# Editing a nanobody against a Hymenobacter thioredoxin domain-containing protein

The target is a thioredoxin domain-containing protein from Hymenobacter: MPFSQLKPPRQAASTDVLLVLLPPTHGEGIASQLASTNASLDRLQTLLEPAIRILRINEASHPAVVSSFHATELPAFVFLRQGIELWRHQGLPDDEAIAPLLLRKINS

The starting nanobody, numbered sequentially along its chain: EVQLVESGGGLVQPGGSLRLSCTTSTSIFKFFTMGWYRQAPGKQRELVASINDLGSTSYADSMKGRFTISRDNARNTVFLEMNNLTTEDTAVYYCNAARISARGYLEDYWGQGTQVTVSS

Predicted starting complex, target first:
């Protein structure tokens, strides 16, 4: 086997996950709010991956998974390490964008 | 690969009862959130009931008080007790097993479904 085929080991996939539980896109305002939230998460994803993966789960697609977290409000943001919840934030903040809030919780 | 096998469907008269079972092929059954879904002809699939890995349950509002989900981790089996059935409960019922793995991936598995028919 030629030595030239040796590649650096792939980094192990991160065990840190920002889980985002999203409401269904029903009714006026929810679609716009969801689009804004997703845009913020897209920007956050470029800052965090590959170290922290953002996993988005919509209640319409996986209601049992979403229900299992017993969130008091959607969207909800759950930080997992090796499948274990370390913290959560439920709902959207009134007076700032969601991405800066999540960055502060991740960095704290 | 996780395999799910539903049983207990059939024909029942209005007001009747049925007990559905779903047996899984995985040794890690106890880590899954289990769910029962149904799909009536011409309708979208909807969640009926779920039970998480800690035994906490959730029910669709329309099923409240009539349906009970439970699990037996020793037998890798989830159950749905359905009481006071009406013709509007006629559907194919599907078992679902889902979890977020320790590595952060969504694992999501479905059975083939069992028919429940409520007919006078």
């Amino acid at each position: 086997m030629p030595f030239s085929q040796l590649k650096p080991p792939r980094q192990a996939a991160s065990t840190d996950v920002l889980l985002v539980l999203l409401p269904p896109t029903h009714g006026e305002g929810i679609a716009s709010q969801l689009a804004s939230t997703n845009a913020s998460l897209d920007r956050l994803q470029t800052l965090l991956e590959p170290a922290i993966r953002i996993l988005r789960i919509n209640e319409a697609s996986h209601p049992a998974v979403v229900s299992s977290f017993h969130a008091t409000e959607l969207p909800a943001f759950v930080f997992l390490r090796q499948g274990i919840e370390l913290w959560r934030h439920q709902g959207l903040p009134d007076d700032e964008a969601i991405a800066p809030l999540l960055l502060r919780k991740i960095n704290s | 690969e996780v395999q799910l096998v539903e049983s207990g469907g059939g024909l029942v008269q209005p007001g009747g009862s049925l007990r559905l079972s779903c047996t899984t092929s995985t040794s890690i059954f106890k880590f899954f959130t289990m769910g029962w879904y149904r799909q009536a002809p011409g309708k979208q699939r909807e969640l009926v009931a779920s039970i998480n890995d800690l035994g906490s349950t959730s029910y669709a509002d329309s099923m409240k008080g009539r349906f009970t989900i439970s699990r037996d981790n020793a037998r890798n089996t989830v159950f749905l007790e359905m009481n006071n059935l009406t013709t509007e409960d006629t559907a194919v019922y599907y078992c679902n097993a889902a979890r977020i793995s320790a590595r952060g991936y969504l694992e999501d598995y479905w059975g083939q479904g069992t028919q429940v028919t409520v007919s006078s």

All structures and outcomes here are computed predictions, and none has been confirmed by experiment.

## CDR3 and the target's hydrophobic patch

Step 1 makes I100F and A102T in the binder's CDR3. Ile100 rests on a hydrophobic patch formed by target Leu19, Leu55, Ile57 and Phe69, while Ala102 lies against target Gln82. The variant ranks far lower and has no reliable pose. A rigid ring may fit the patch poorly, though the threonine could also contribute.

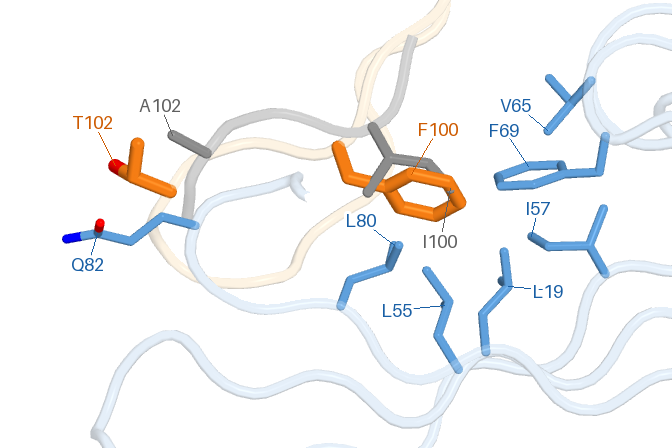
I100F and A102T near target Leu19, Leu55, Phe69 and Gln82, with old side chains gray, new ones orange and target residues blue. These views use one predicted model apiece and draw its polar contacts as dashes; only those that persist from model to model count as bonds in the text.

Step 2 combines I100W, on the same patch, with T33S in CDR1, where Thr33 contacts target Ala64 and Ser68. This also ranks far below the start, and its placement is uncertain. Tryptophan's bulk is the likelier problem, since losing threonine's methyl is a much smaller change.

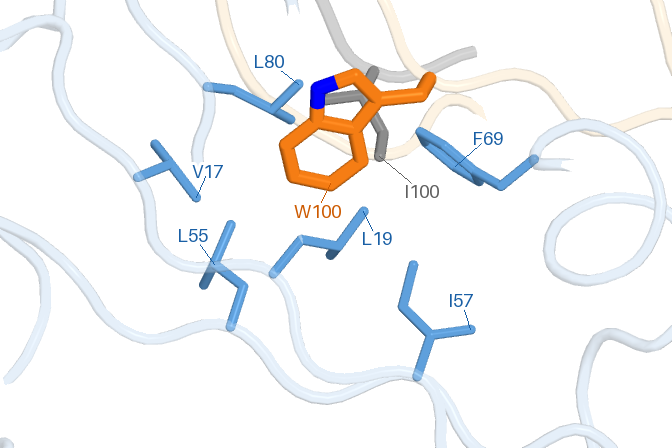
I100W with target Leu19, Leu55, Ile57 and Phe69.

Step 3 tries A102V and D108E. Ala102 touches target Gln82, and Asp108 hydrogen-bonds to target His62. The pair ranks higher and becomes the working design. Val102 and Glu108 keep those same partners, so the contacts alone don't explain the gain. Valine may cover Gln82 more fully, or the longer acid may reach His62 more comfortably.

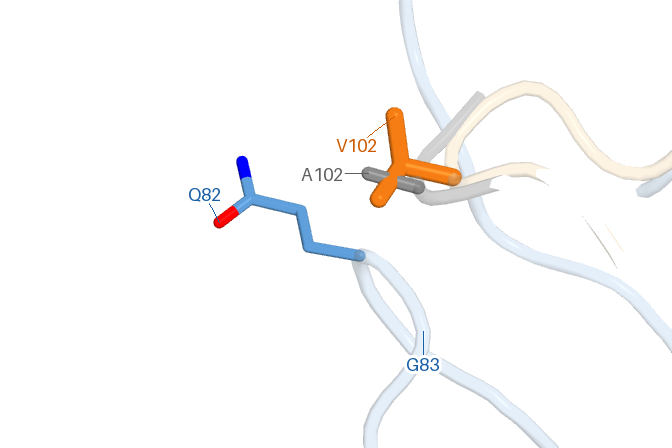
A102V beside target Gln82 and Gly83.

## The CDR3 tip

Step 4 undoes the valine on target Gln82 with V102A and adds G104L. In the working design, Gly104 only grazes target Val17, Arg53 and Leu55. The result ranks far lower. Leu104 reaches target Thr15 and Val17, and binder Leu106 picks up target Val65, but Ala102 has no consistent partner. Glycine allows backbone angles that other residues disfavor, so replacing it may distort the loop.

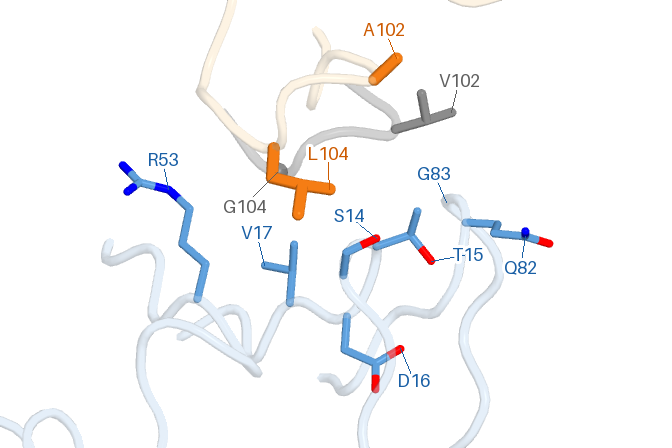
G104L and V102A with target Thr15, Val17, Arg53 and Gln82.

Step 5 changes the same valine and glycine with V102I and G104K. Again the variant ranks far lower. Lys104 lies against target Thr15, Val17 and Arg53 and hydrogen-bonds to Arg53 and the target's Pro50 backbone. However, Ile102 leaves Gln82 and just brushes target Thr15, while binder Thr33 loses target Ala64. The new contacts may come at the cost of shifting the binder.

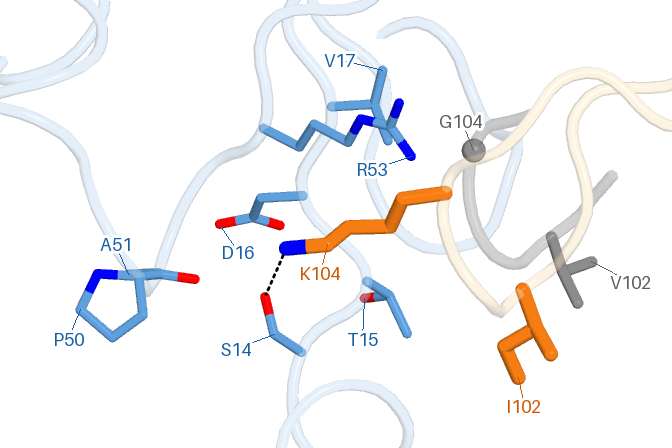
G104K and V102I with target Thr15, Val17, Pro50 and Arg53.

## CDR2 and CDR3 across the helix and strands

Step 6 introduces S56K and Y105D. Ser56 in CDR2 touches and hydrogen-bonds to target His70, while Tyr105 now only skims target Leu55. The ranking is about unchanged, so the edits are not kept. Lys56 stays against His70 without the hydrogen bond, and Asp105 forms a salt bridge with target Arg53. Gain and loss may cancel, or both may matter little.

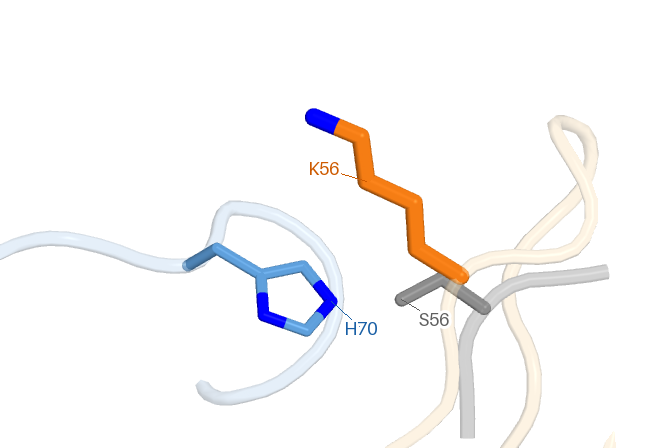
S56K beside target His70.

Step 7 makes S50T and I100R. Binder Ser50 contacts target Ala64 and hydrogen-bonds to target Ser67, and Ile100 sits on target Leu19, Leu55 and Phe69. The design ranks far lower, with no dependable pose. Burying a charge among hydrophobic side chains is costly, which makes arginine the main suspect.

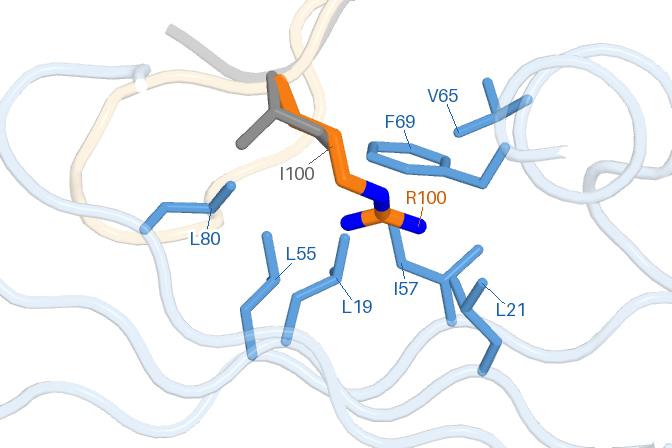
I100R, laid onto the earlier design's pose, with target Leu19, Leu55 and Phe69.

Step 8 pairs S58D with I100P. Binder Ser58 has only a glancing contact with target Ser67, and Ile100 occupies its patch. This ranks far below the working design. Asp58 settles against Ser67 and Leu106 gains target Val65, but Pro100 keeps Leu19 and Phe69 while losing Leu55. Proline's short ring probably covers the patch poorly and constrains the backbone.

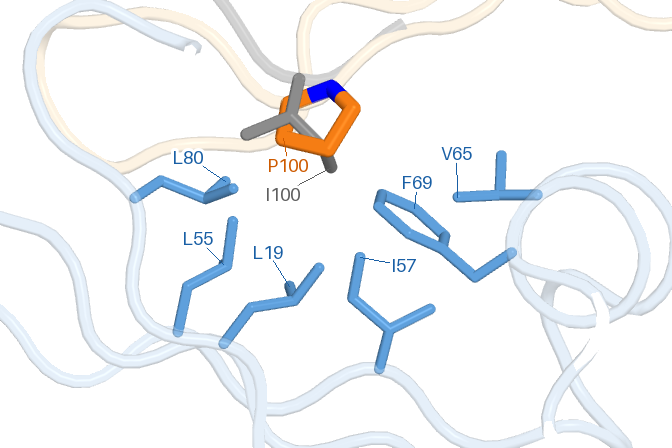
I100P with target Leu19, Leu55 and Phe69.

Step 9 applies L106S and E108Y. Both old residues engage target His62, the leucine by packing and the glutamate through a hydrogen bond. The variant ranks far lower and cannot be placed with confidence. Removing a nonpolar surface and a carboxylate together may leave His62 poorly held, though the two effects cannot be separated.

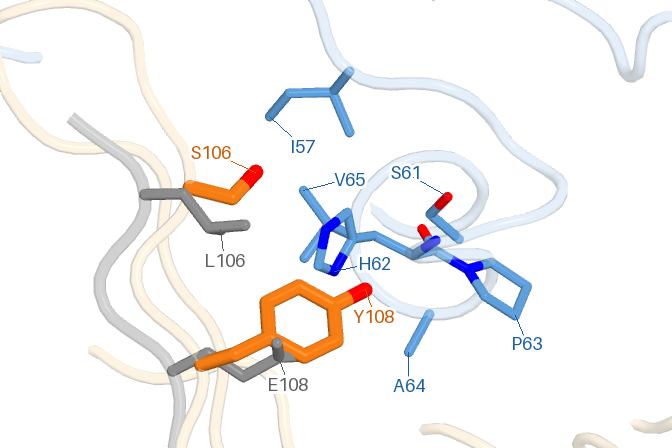
E108Y and L106S, laid onto the earlier design's pose, around target His62, Pro63 and Val65.

Step 10 makes S58A, at the binder's light contact with target Ser67, and I100L, on the patch. Despite these conservative swaps, it ranks far lower. Ala58 still only brushes Ser67, while Leu100 holds target Leu19 and Leu55 but loses Phe69. Leucine has isoleucine's size and branches one carbon farther out, which suggests that the patch is sensitive to shape.

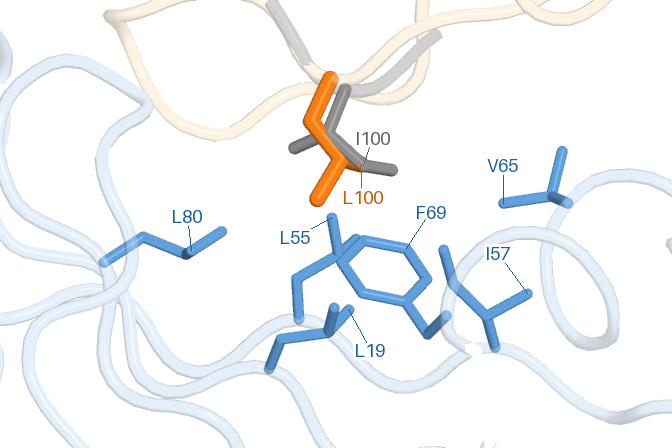
I100L with target Leu19, Leu55 and Phe69.

Step 11 combines Y105W and L106Q. Tyr105 makes marginal contact with target Leu55, and Leu106 leans on target His62. The ranking falls far below the working design's, and the pose is unreliable. As in step 9, a polar residue replaces Leu106, hinting that this position needs a hydrophobic side chain. Crowding by tryptophan is also possible.

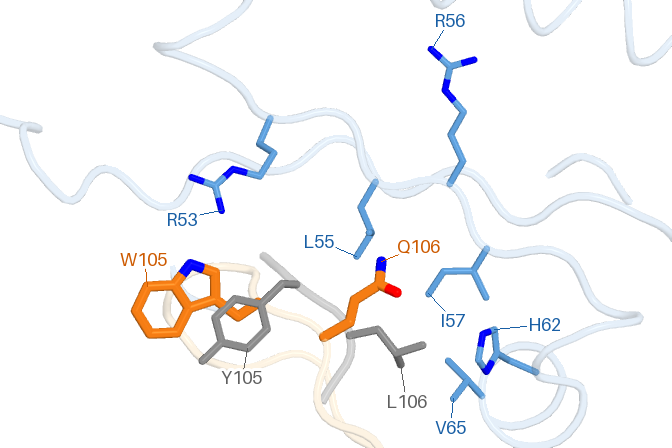
L106Q and Y105W, laid onto the earlier design's pose, with target Arg53, Leu55, His62 and Val65.

## The target helix and the strands beside it

Step 12 tries N52Y and R103S. Binder Asn52 rests on target Ser68 and hydrogen-bonds to its backbone, while Arg103 grazes target Val17 and Arg53. The variant ranks lower. Ser103 only skims Val17, and Leu106 gains target Val65. Tyr52 spreads over target Ser67, Ser68 and His70 but lacks the backbone bond. Nearby, Thr33 loses Ser68, Ser50 loses target Ala64, and Ser56 loses its His70 bond, so the ring probably displaces its small neighbors.

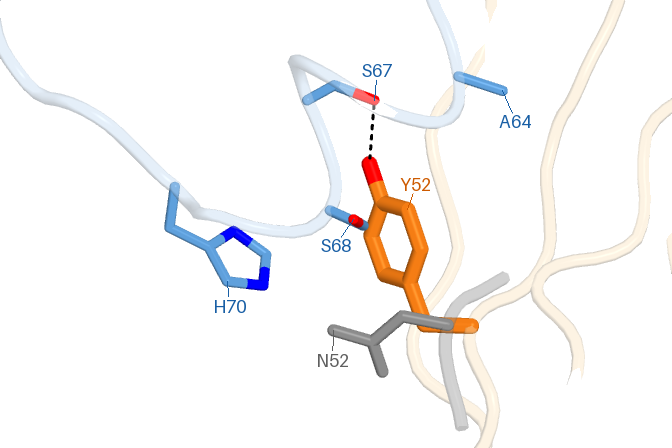
N52Y with target Ala64, Ser67, Ser68 and His70.

Step 13 makes T33S and R103D, replacing the threonine on target Ala64 and Ser68 and the loosely engaged arginine. It ranks about level and is not carried forward. Ser33 contacts target Ala64 and Val65 and hydrogen-bonds to Ala64's backbone, while Asp103's backbone bonds to target Arg53.

Binder Tyr37 trades its packing on target Pro63 for a bond to the target's Ser61 backbone. Asn52 gains Ala64 and a bond to target Ser67, while binder Leu47 and Ser50 lose Ala64. These exchanges seem to balance, and the tolerance of T33S here points to tryptophan as the problem in step 2.

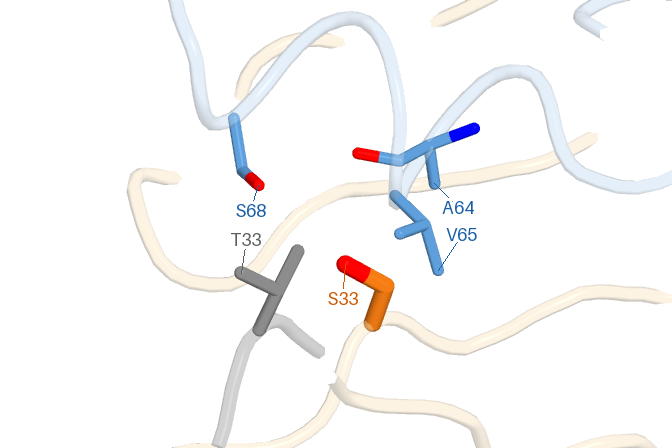
T33S with target Ala64, Val65 and Ser68.

Step 14 combines I100P and R103N, changing the isoleucine on the patch and the arginine near target Val17 and Arg53. It ranks far lower. Asn103's backbone bonds to Arg53, and Leu106 gains target Val65. Pro100 touches target Leu19, Phe69 and Leu80 but again misses Leu55. A large drop with different accompanying edits implicates the proline.

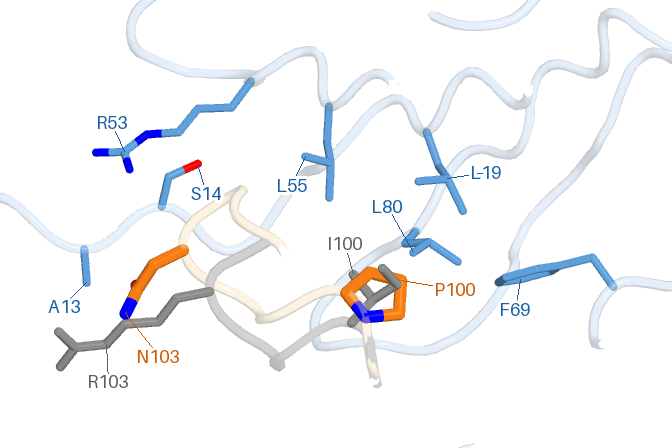
I100P and R103N with target Leu19, Arg53, Leu55, Phe69 and Leu80.

Step 15 replaces the same two residues through I100L and R103V. This too ranks far lower. Val103 lightly touches target Ser14, Val17 and Arg53, Leu106 gains target Val65, and Leu100 again loses target Phe69. Both leucine and proline leave one part of the patch uncovered, which may be why neither stands in for isoleucine.

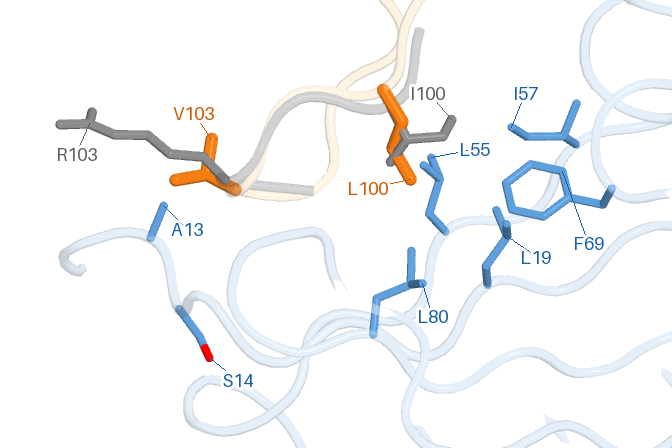
I100L and R103V with target Ser14, Leu19, Leu55 and Phe69.

## The margins of the interface

Step 16 trims two side chains with A98G and Y105A. Ala98 just reaches target Val65, and Tyr105 just reaches target Leu55. The ranking holds roughly steady, and the working design stays as it is. Both light contacts persist, and Leu106 adds Val65. Together with step 6, this suggests that the tyrosine ring contributes little.

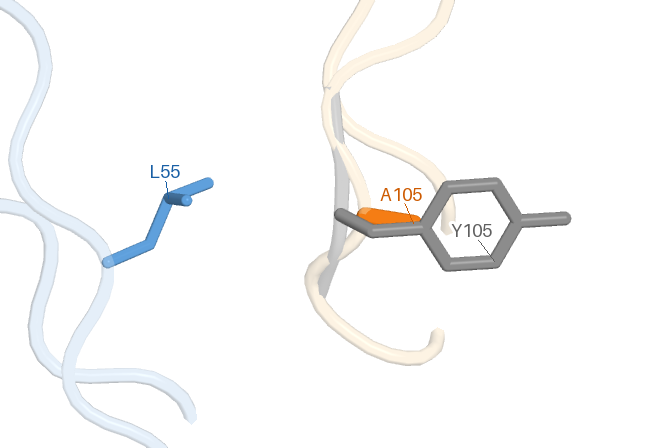
Y105A beside target Leu55.

Step 17 makes F31L and S58T. Phe31 in CDR1 has no consistent target contact, and Ser58 grazes target Ser67. The variant ranks higher and becomes the working design. Thr58 now packs against Ser67, plausibly helped by its extra methyl. Leu31 still has no steady partner, but an indirect effect on CDR1 cannot be excluded.

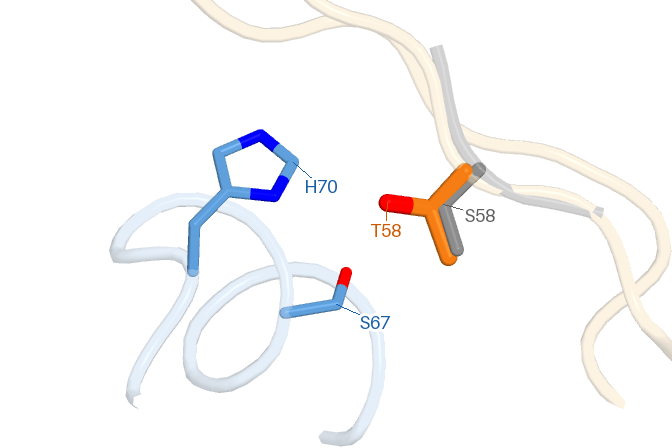
S58T with target Ser67 and His70.

Step 18 tries V102S and G104W. Val102 rests on target Gln82, and in this working design Gly104's backbone hydrogen-bonds to target Arg53. The result ranks far lower. Trp104 keeps that bond and covers target Thr15, Val17 and Arg53, but Ser102 has no stable contact. Ile100 loses target Ile57 and Val65, which it reaches in the working design, and Thr33 loses target Ala64. A bulky loop tip may be pulling the binder off its central contacts.

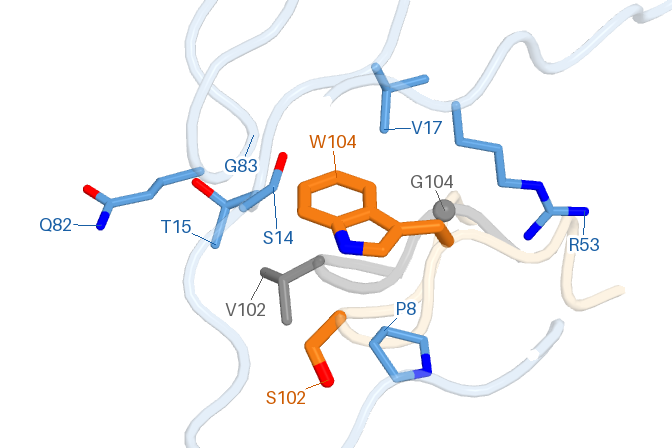
G104W and V102S with target Thr15, Val17, Arg53 and Gln82.

## What this target wants from a binder

The best design comes from step 17 and carries F31L, S58T, A102V and D108E. It ranks far higher than the start and has a confidently predicted interface.

Its sequence: EVQLVESGGGLVQPGGSLRLSCTTSTSIFKLFTMGWYRQAPGKQRELVASINDLGSTTYADSMKGRFTISRDNARNTVFLEMNNLTTEDTAVYYCNAARISVRGYLEEYWGQGTQVTVSS

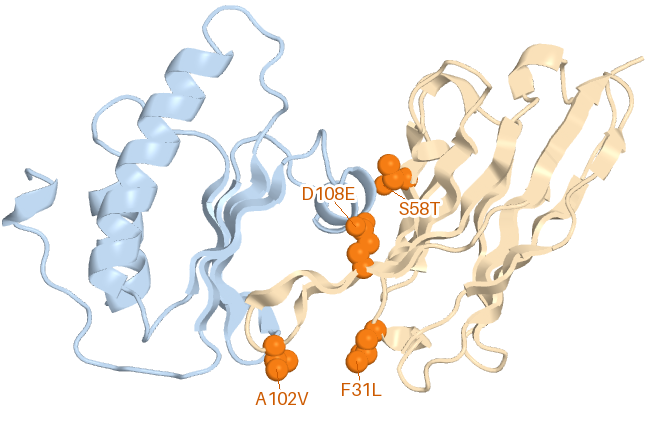
The final complex, with the target pale blue, the binder pale orange and side chains that differ from the start as orange spheres.

The predictions most clearly favor isoleucine at binder position 100, spanning target Leu19, Leu55, Ile57, Val65 and Phe69. Every variant with an aromatic, arginine, proline or leucine there ranks far lower, although each also carries a second edit.

Elsewhere in CDR3, they favor Val102 on target Gln82 and Gly104 with its backbone bonded to target Arg53. Larger residues at 104 add contacts yet rank far lower, always alongside a change at 102. Target His62 appears to suit hydrophobic Leu106 together with an acid at 108. Positions 103 and 105 look more tolerant.

Along the target helix from Pro63 to Ser68, and at His70 just beyond it, the favored side chains are small and polar: binder Thr33, Ser50, Asn52, Ser56 and Thr58. Framework residues Tyr37 and Leu47 cover Pro63 and Ala64. The predictions argue against a large ring at 52, a polar residue at 106, and any added bulk that gains peripheral contacts while loosening the hold on the helix or the hydrophobic patch.